# Designing a minibinder against a DUF2267 protein

The site on this DUF2267 domain-containing protein from Pseudomonadaceae posed a problem of mixed chemistry. Its helical surface placed small hydrophobic side chains and an aromatic ring among arginines and aspartates, so a binder had to cover nonpolar patches without burying charges unpaired. Every structure and outcome here came from computational prediction, with no assay behind it.

Target sequence: MPRQVDVLSKSVQQTSIWLDEVTELLETDDKETAYQALRAVLMCVRDRIGVDNAAHLAAQLPVLIRGVFYDGFHPAAEPSRERTREAFLTKIHGSVTNLGVDSEKAARAVLEVMARHIDPHETEKVAGMFPAELRDLWPDRSRLH

Starting binder sequence: SKEKREYLIAVYEIQQRQQETAYKPEEEFLKKHPDDEIIKKSLEEIKEVLKAIKEIIEELKSQ

Predicted complex (target, then binder):
Amino acid sequence: MPRQVDVLSKSVQQTSIWLDEVTELLETDDKETAYQALRAVLMCVRDRIGVDNAAHLAAQLPVLIRGVFYDGFHPAAEPSRERTREAFLTKIHGSVTNLGVDSEKAARAVLEVMARHIDPHETEKVAGMFPAELRDLWPDRSRLH
Amino acid sequence: SKEKREYLIAVYEIQQRQQETAYKPEEEFLKKHPDDEIIKKSLEEIKEVLKAIKEIIEELKSQ
């Protein structure tokens, strides 16, 4: 099988696994809902951690999800500075409320799936860039192992 | 069908643009950190996926 087809096939399989896990945590069978939650949460993380950290995190995502992560990205923009859970979740709310999904549930689900699949040290680094109130949205490391 | 073919072309063109957007930030990271193997692997994967997407789009349009 040609190498470039193999890379795309692997990423389709990996993306499907991520979406299945998100649907499970959201308690839905709707893949579109899972996709919109994944997109919204990843973009909020991306916009907060600065361009260099965003690039390094993205490099550990399945390549198709990596493309979604970068959609509409403005690397010269100032990073987002929300300090409260409510302010952060407001950014996600507009993307998922019409799909019947609670924004905190969406954030917790996507962050858990991401943490399951990327290097634990990367997860710790990214989570550590969030204020303490927002770190509670990230999964407990003892549950990931 | 022609309608399914046109839909697939549109989906792949979106992915093509998204992957092209990823390329510049990762290249800039690599300039700052030229030995980073994670970014090198990611850039290689992006190049391979873009090549595959281009071939798929060309095949779909030739039908």

The 63-residue binder began with two helices against the site. Helix 1 ran past target L64, G67 and Y70 to D52, while helix 2 met target H56, A59, R66, V7 and Q4. Each candidate was made from the best design so far and compared with it. Residues below belong to the binder unless marked as the target's.

1. The candidate with A22F, E26P and I46K ranked far worse. F22 reached target D71 as well as Y70, but T21 left that ring and S42 lost a hydrogen bond to target R66. Proline may have strained helix 1, and lysine brought positive charge near the arginine, though no single swap could be blamed.

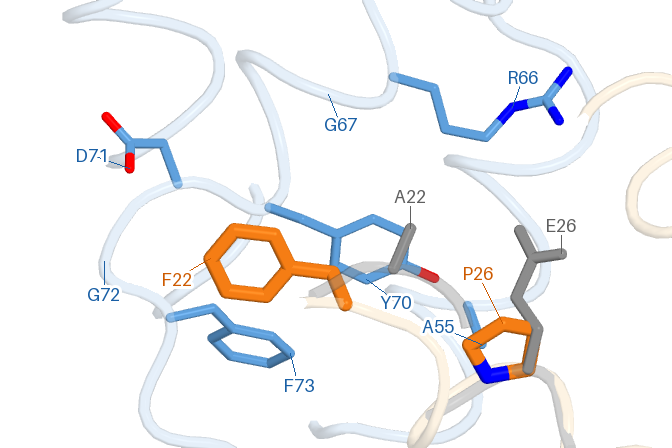
A22F and E26P near target A55, R66, Y70 and D71, with old side chains gray, new ones orange and target residues blue. Each close-up shows one of several predicted models, with close polar atoms joined by dashes; the text goes by what most predictions agree on, which may be fewer bonds.

2. With Q19E and I46F, the design was predicted to bind far worse. Q19 had hydrogen-bonded to the backbone of target V63, and glutamate lacks its amide donor. The candidate could not be placed reliably on the target, so any structural explanation remained a guess.

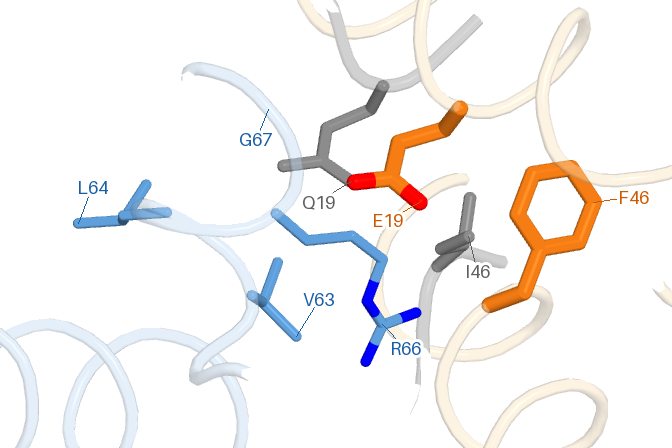
Q19E and I46F beside target V63, L64, R66 and G67.

3. Q19W and I46D had a negative predicted effect. W19 traded the backbone hydrogen bond for packing against target V63 and G67, and D46 formed a salt bridge with target R66. Meanwhile Q18, T21 and E48 each lost a contact, suggesting that the new side chains were accommodated at a cost elsewhere.

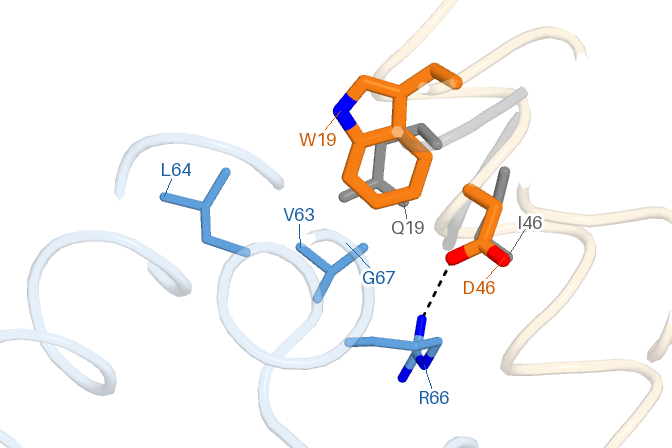
Q19W and I46D with target V63, R66 and G67.

4. After S42Y and K51T, the modelled interface deteriorated sharply, and no dependable pose emerged. S42 had sat against target A59 and hydrogen-bonded to target R66, while K51 had touched target Q4. A tyrosine ring may not have fitted in the serine's space.

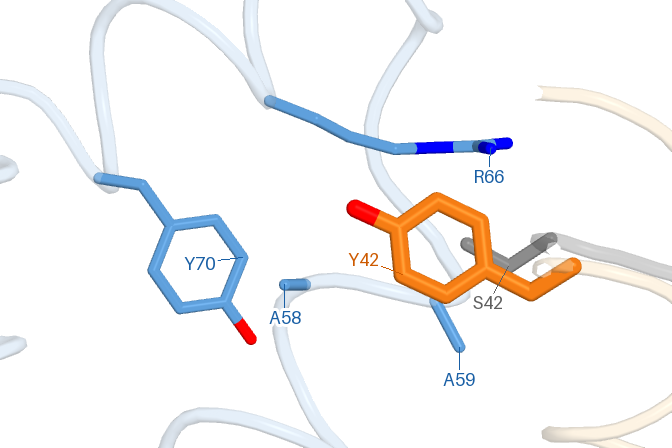
S42Y among target A58, A59, R66 and Y70.

5. E48D and K51V ranked better, giving a new best design so far. E48 had touched only target V7, whereas D48 also met target Q4 and formed a salt bridge with target R3. V51 kept the contact with target Q4. The shorter acid plausibly suited the arginine, and removing a nearby lysine may have helped.

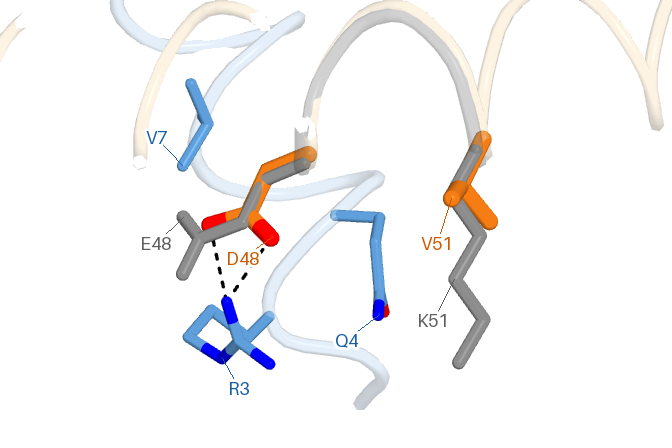
E48D and K51V beside target R3, Q4 and V7.

6. F29Y with A52G was predicted to destabilize the complex. Y29 kept the same partners, target D52, A55 and H56, but G52 gave up most of alanine's packing against target Q4 and L8. Glycine, which also favors helices poorly, seemed the likelier cause.

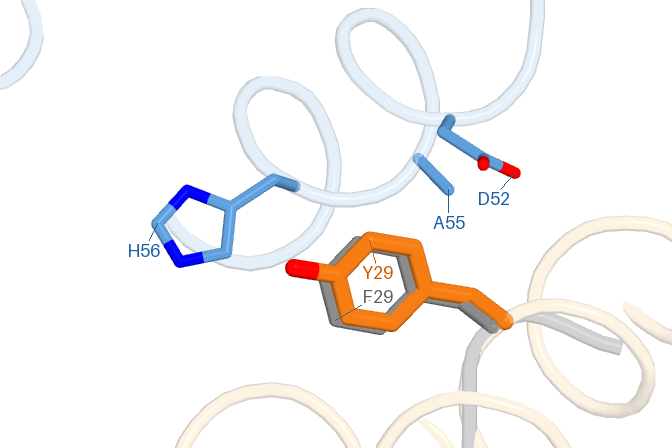
F29Y against target D52, A55 and H56.

7. A22S and D36E left the ranking about the same and were not kept. S22 still lay against target Y70, and the loop acid at 36 still only grazed target H56. Both conservative swaps appeared tolerable.

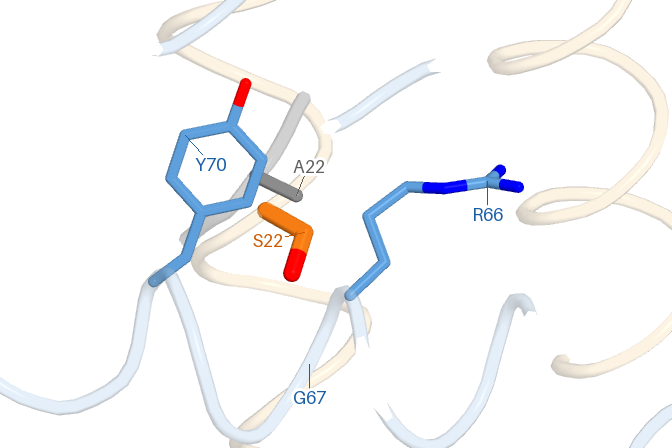
A22S near target R66, G67 and Y70.

8. Combining E26D, F29Y and A52G gave a candidate predicted to bind worse. D26 brushed fewer target residues than E26 had, Y29 lost target H56, and G52 again loosened the contact with target Q4 and L8. Because F29Y and A52G recurred together, their effects could not be separated.

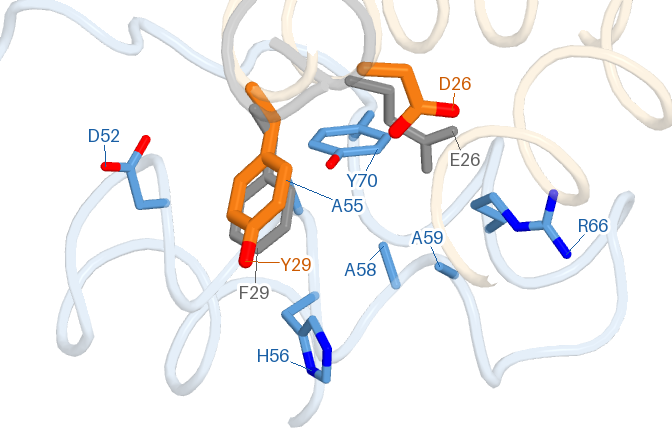
F29Y and E26D near target D52, A55, H56 and Y70.

9. The predicted effect of F29N, D36N and I46D was strongly negative. N29 hydrogen-bonded to target D52 but surrendered the ring's packing across target D52, A55 and H56, while N36 stayed peripheral. D46 again paired with target R66. The new polar bonds apparently did not repay the lost hydrophobic surface.

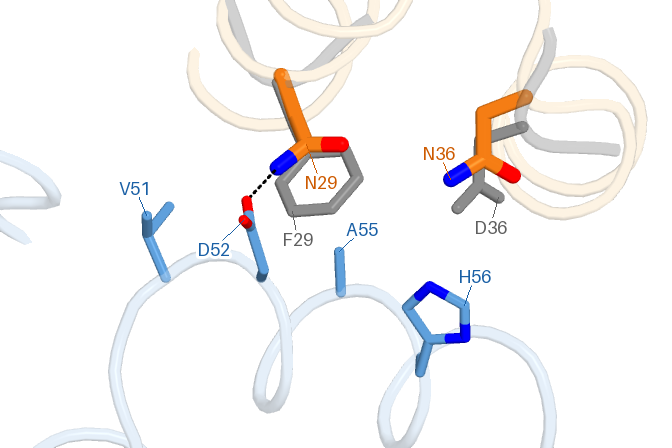
F29N and D36N near target D52, A55 and H56, with the old binder laid onto the new pose.

10. Q18L and E26F made little predicted difference and were set aside. L18 added target V68, and F26 settled against target A58, A59, R66 and Y70. However, S42 lost a hydrogen bond to target R66, and T21 and I38 lost packing, which may have cancelled the gains.

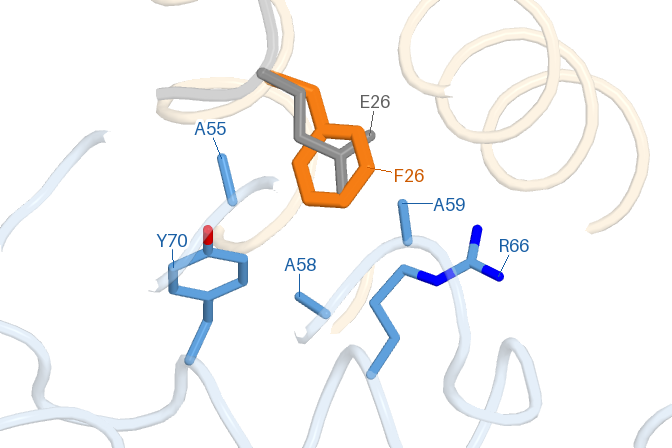
E26F among target A58, A59, R66 and Y70.

11. The modelled interface deteriorated with I46M and V49A. M46 preserved the contact with target R66, but A49 scarcely reached target V7 and V63, which valine had covered. That hydrophobic patch probably needed more than a methyl group.

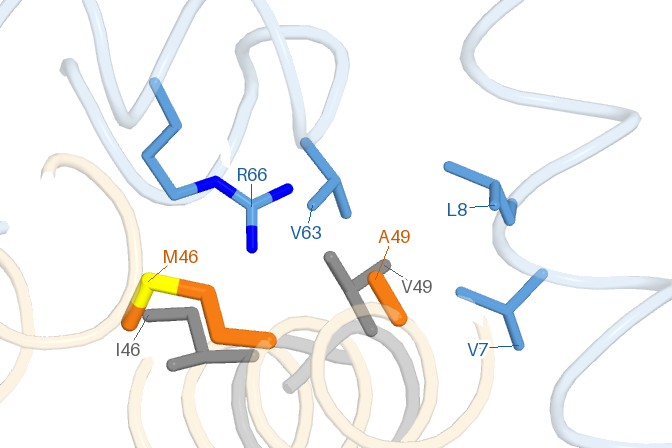
V49A and I46M with target V7, L8, V63 and R66.

12. Q15N and K32R ranked far worse. R32 retained lysine's salt bridge with target D52, whereas N15, a methylene shorter than glutamine, nearly lost touch with target L64. Reduced reach at 15 was a plausible cause, although the contact changes looked modest for so large a drop.

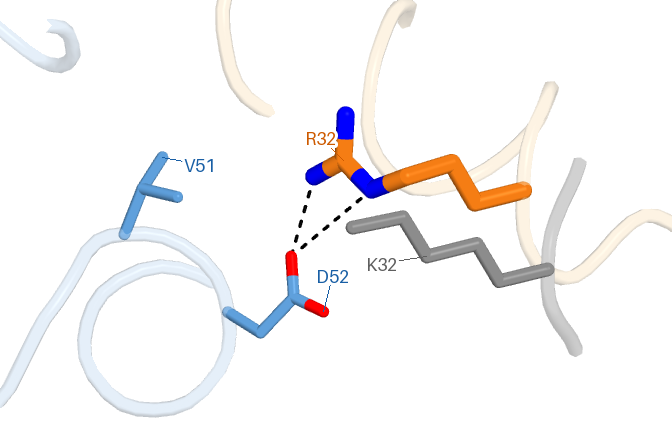
K32R beside target V51 and D52.

13. T21A, K32R and H33Y were predicted to stabilize the complex, and all were carried forward. In the loop, H33 had lacked a steady partner, but Y33 lay against target D52 and hydrogen-bonded to it. R32 kept its salt bridge, and A21 eased away from target Y70. Hydrogen bonds also appeared from Q18 to target Y35 and from D36 to target H56. Tyrosine's longer reach was an attractive explanation, though it was not tested alone.

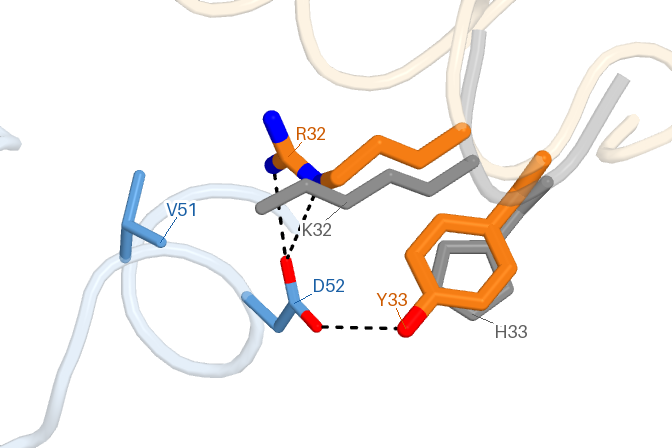
K32R and H33Y beside target V51 and D52, with the old binder laid onto the new pose.

14. The candidate carrying A22R and I38L was predicted to bind far worse. L38 gained packing against target H56 and A59, but R22 put a positive charge beside target R66. S42 lost its backbone hydrogen bond to that arginine and its contact with target A59. Together with A22F, this suggested that bulk was unwelcome at 22, here compounded by repulsion.

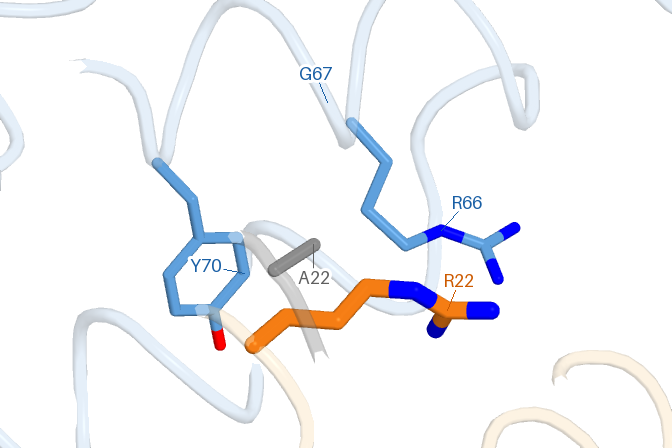
A22R near target R66, G67 and Y70.

15. P25F and V49Y ranked worse. Both rings extended their contacts, F25 to target F73 and P75, and Y49 to target S11. Yet Q18 switched its hydrogen bond from target Y35 to target D71, and Q19 and D48 lost some packing. The larger side chains may have shifted the helices from a better fit.

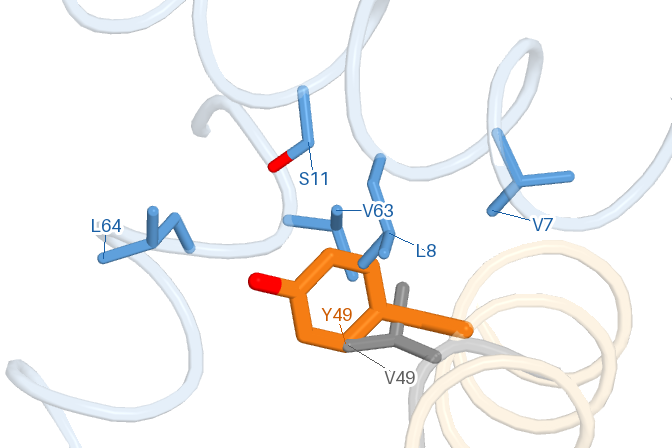
V49Y among target V7, L8, S11 and V63.

16. With Q19V and P25A, the modelled interface improved, and this became the best design so far. V19 gave up the backbone hydrogen bond to target V63 and only skimmed the surface. A25 kept proline's contact with target Y70, and A21 now joined it. The contacts explained little of the gain, though replacing proline with alanine may have regularized helix 1.

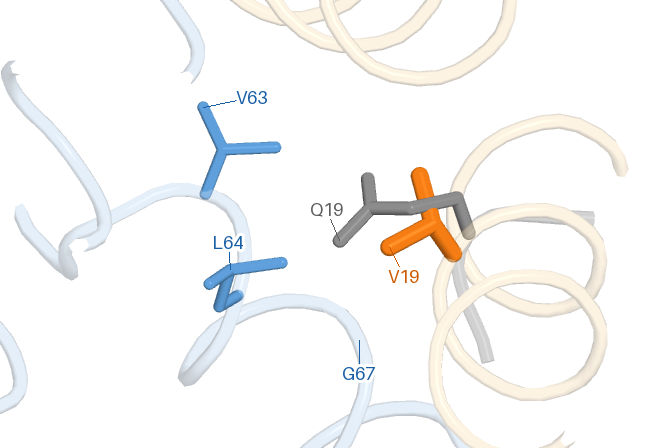
Q19V beside target V63, L64 and G67.

17. E26G and I53L had an essentially neutral predicted effect and were not adopted. G26 lost glutamate's contact with target Y70, while L53 touched target L8 as isoleucine had. V19 packed more closely against target V63 and L64, perhaps offsetting the loss of D48's salt bridge with target R3.

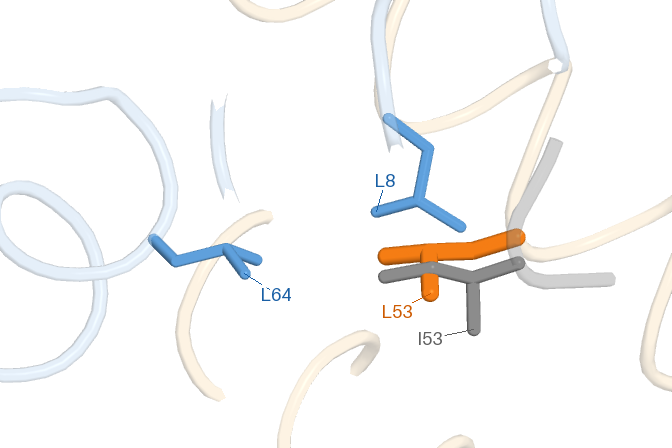
I53L near target L8 and L64.

The overall best was candidate 16, which ranked far better than the start and had a confidently predicted interface. It carried Q19V, T21A, P25A, K32R, H33Y, E48D and K51V.

Final binder sequence: SKEKREYLIAVYEIQQRQVEAAYKAEEEFLKRYPDDEIIKKSLEEIKDVLVAIKEIIEELKSQ

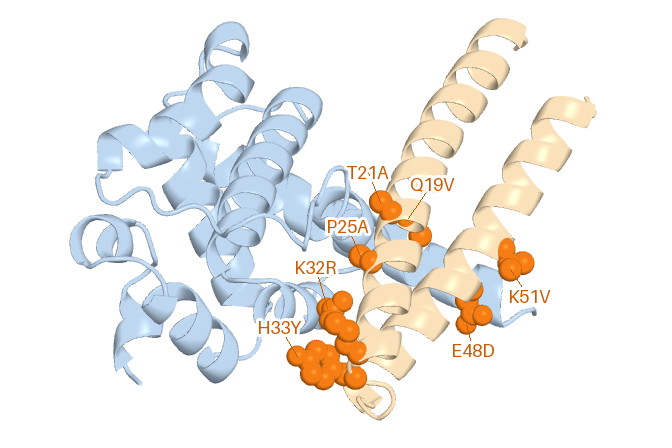
The final complex, with the target pale blue, the binder pale orange and side chains that differ from the start as orange spheres.

Along helix 1, the predictions favored small side chains at 21, 22 and 25 around target Y70. They also favored keeping Q15 against target L64 and F29 across target D52 and A55, with a loop tyrosine at 33 to hydrogen-bond to that aspartate. On helix 2, the preferred arrangement surrounded target R66 with a small polar S42, an acidic E45 and a hydrophobic I46. Farther along, a short acid at 48 paired with target R3, while V49 and A52 covered the patch around target V7 and L8.

Because swaps always came in groups, these preferences remained inferences. The predictions argued against bulk at 22, 25 or 42, added positive charge near target R66, glycine at 52, and anything much smaller or larger than valine at 49. They generally favored new contacts only when the existing fit was largely preserved.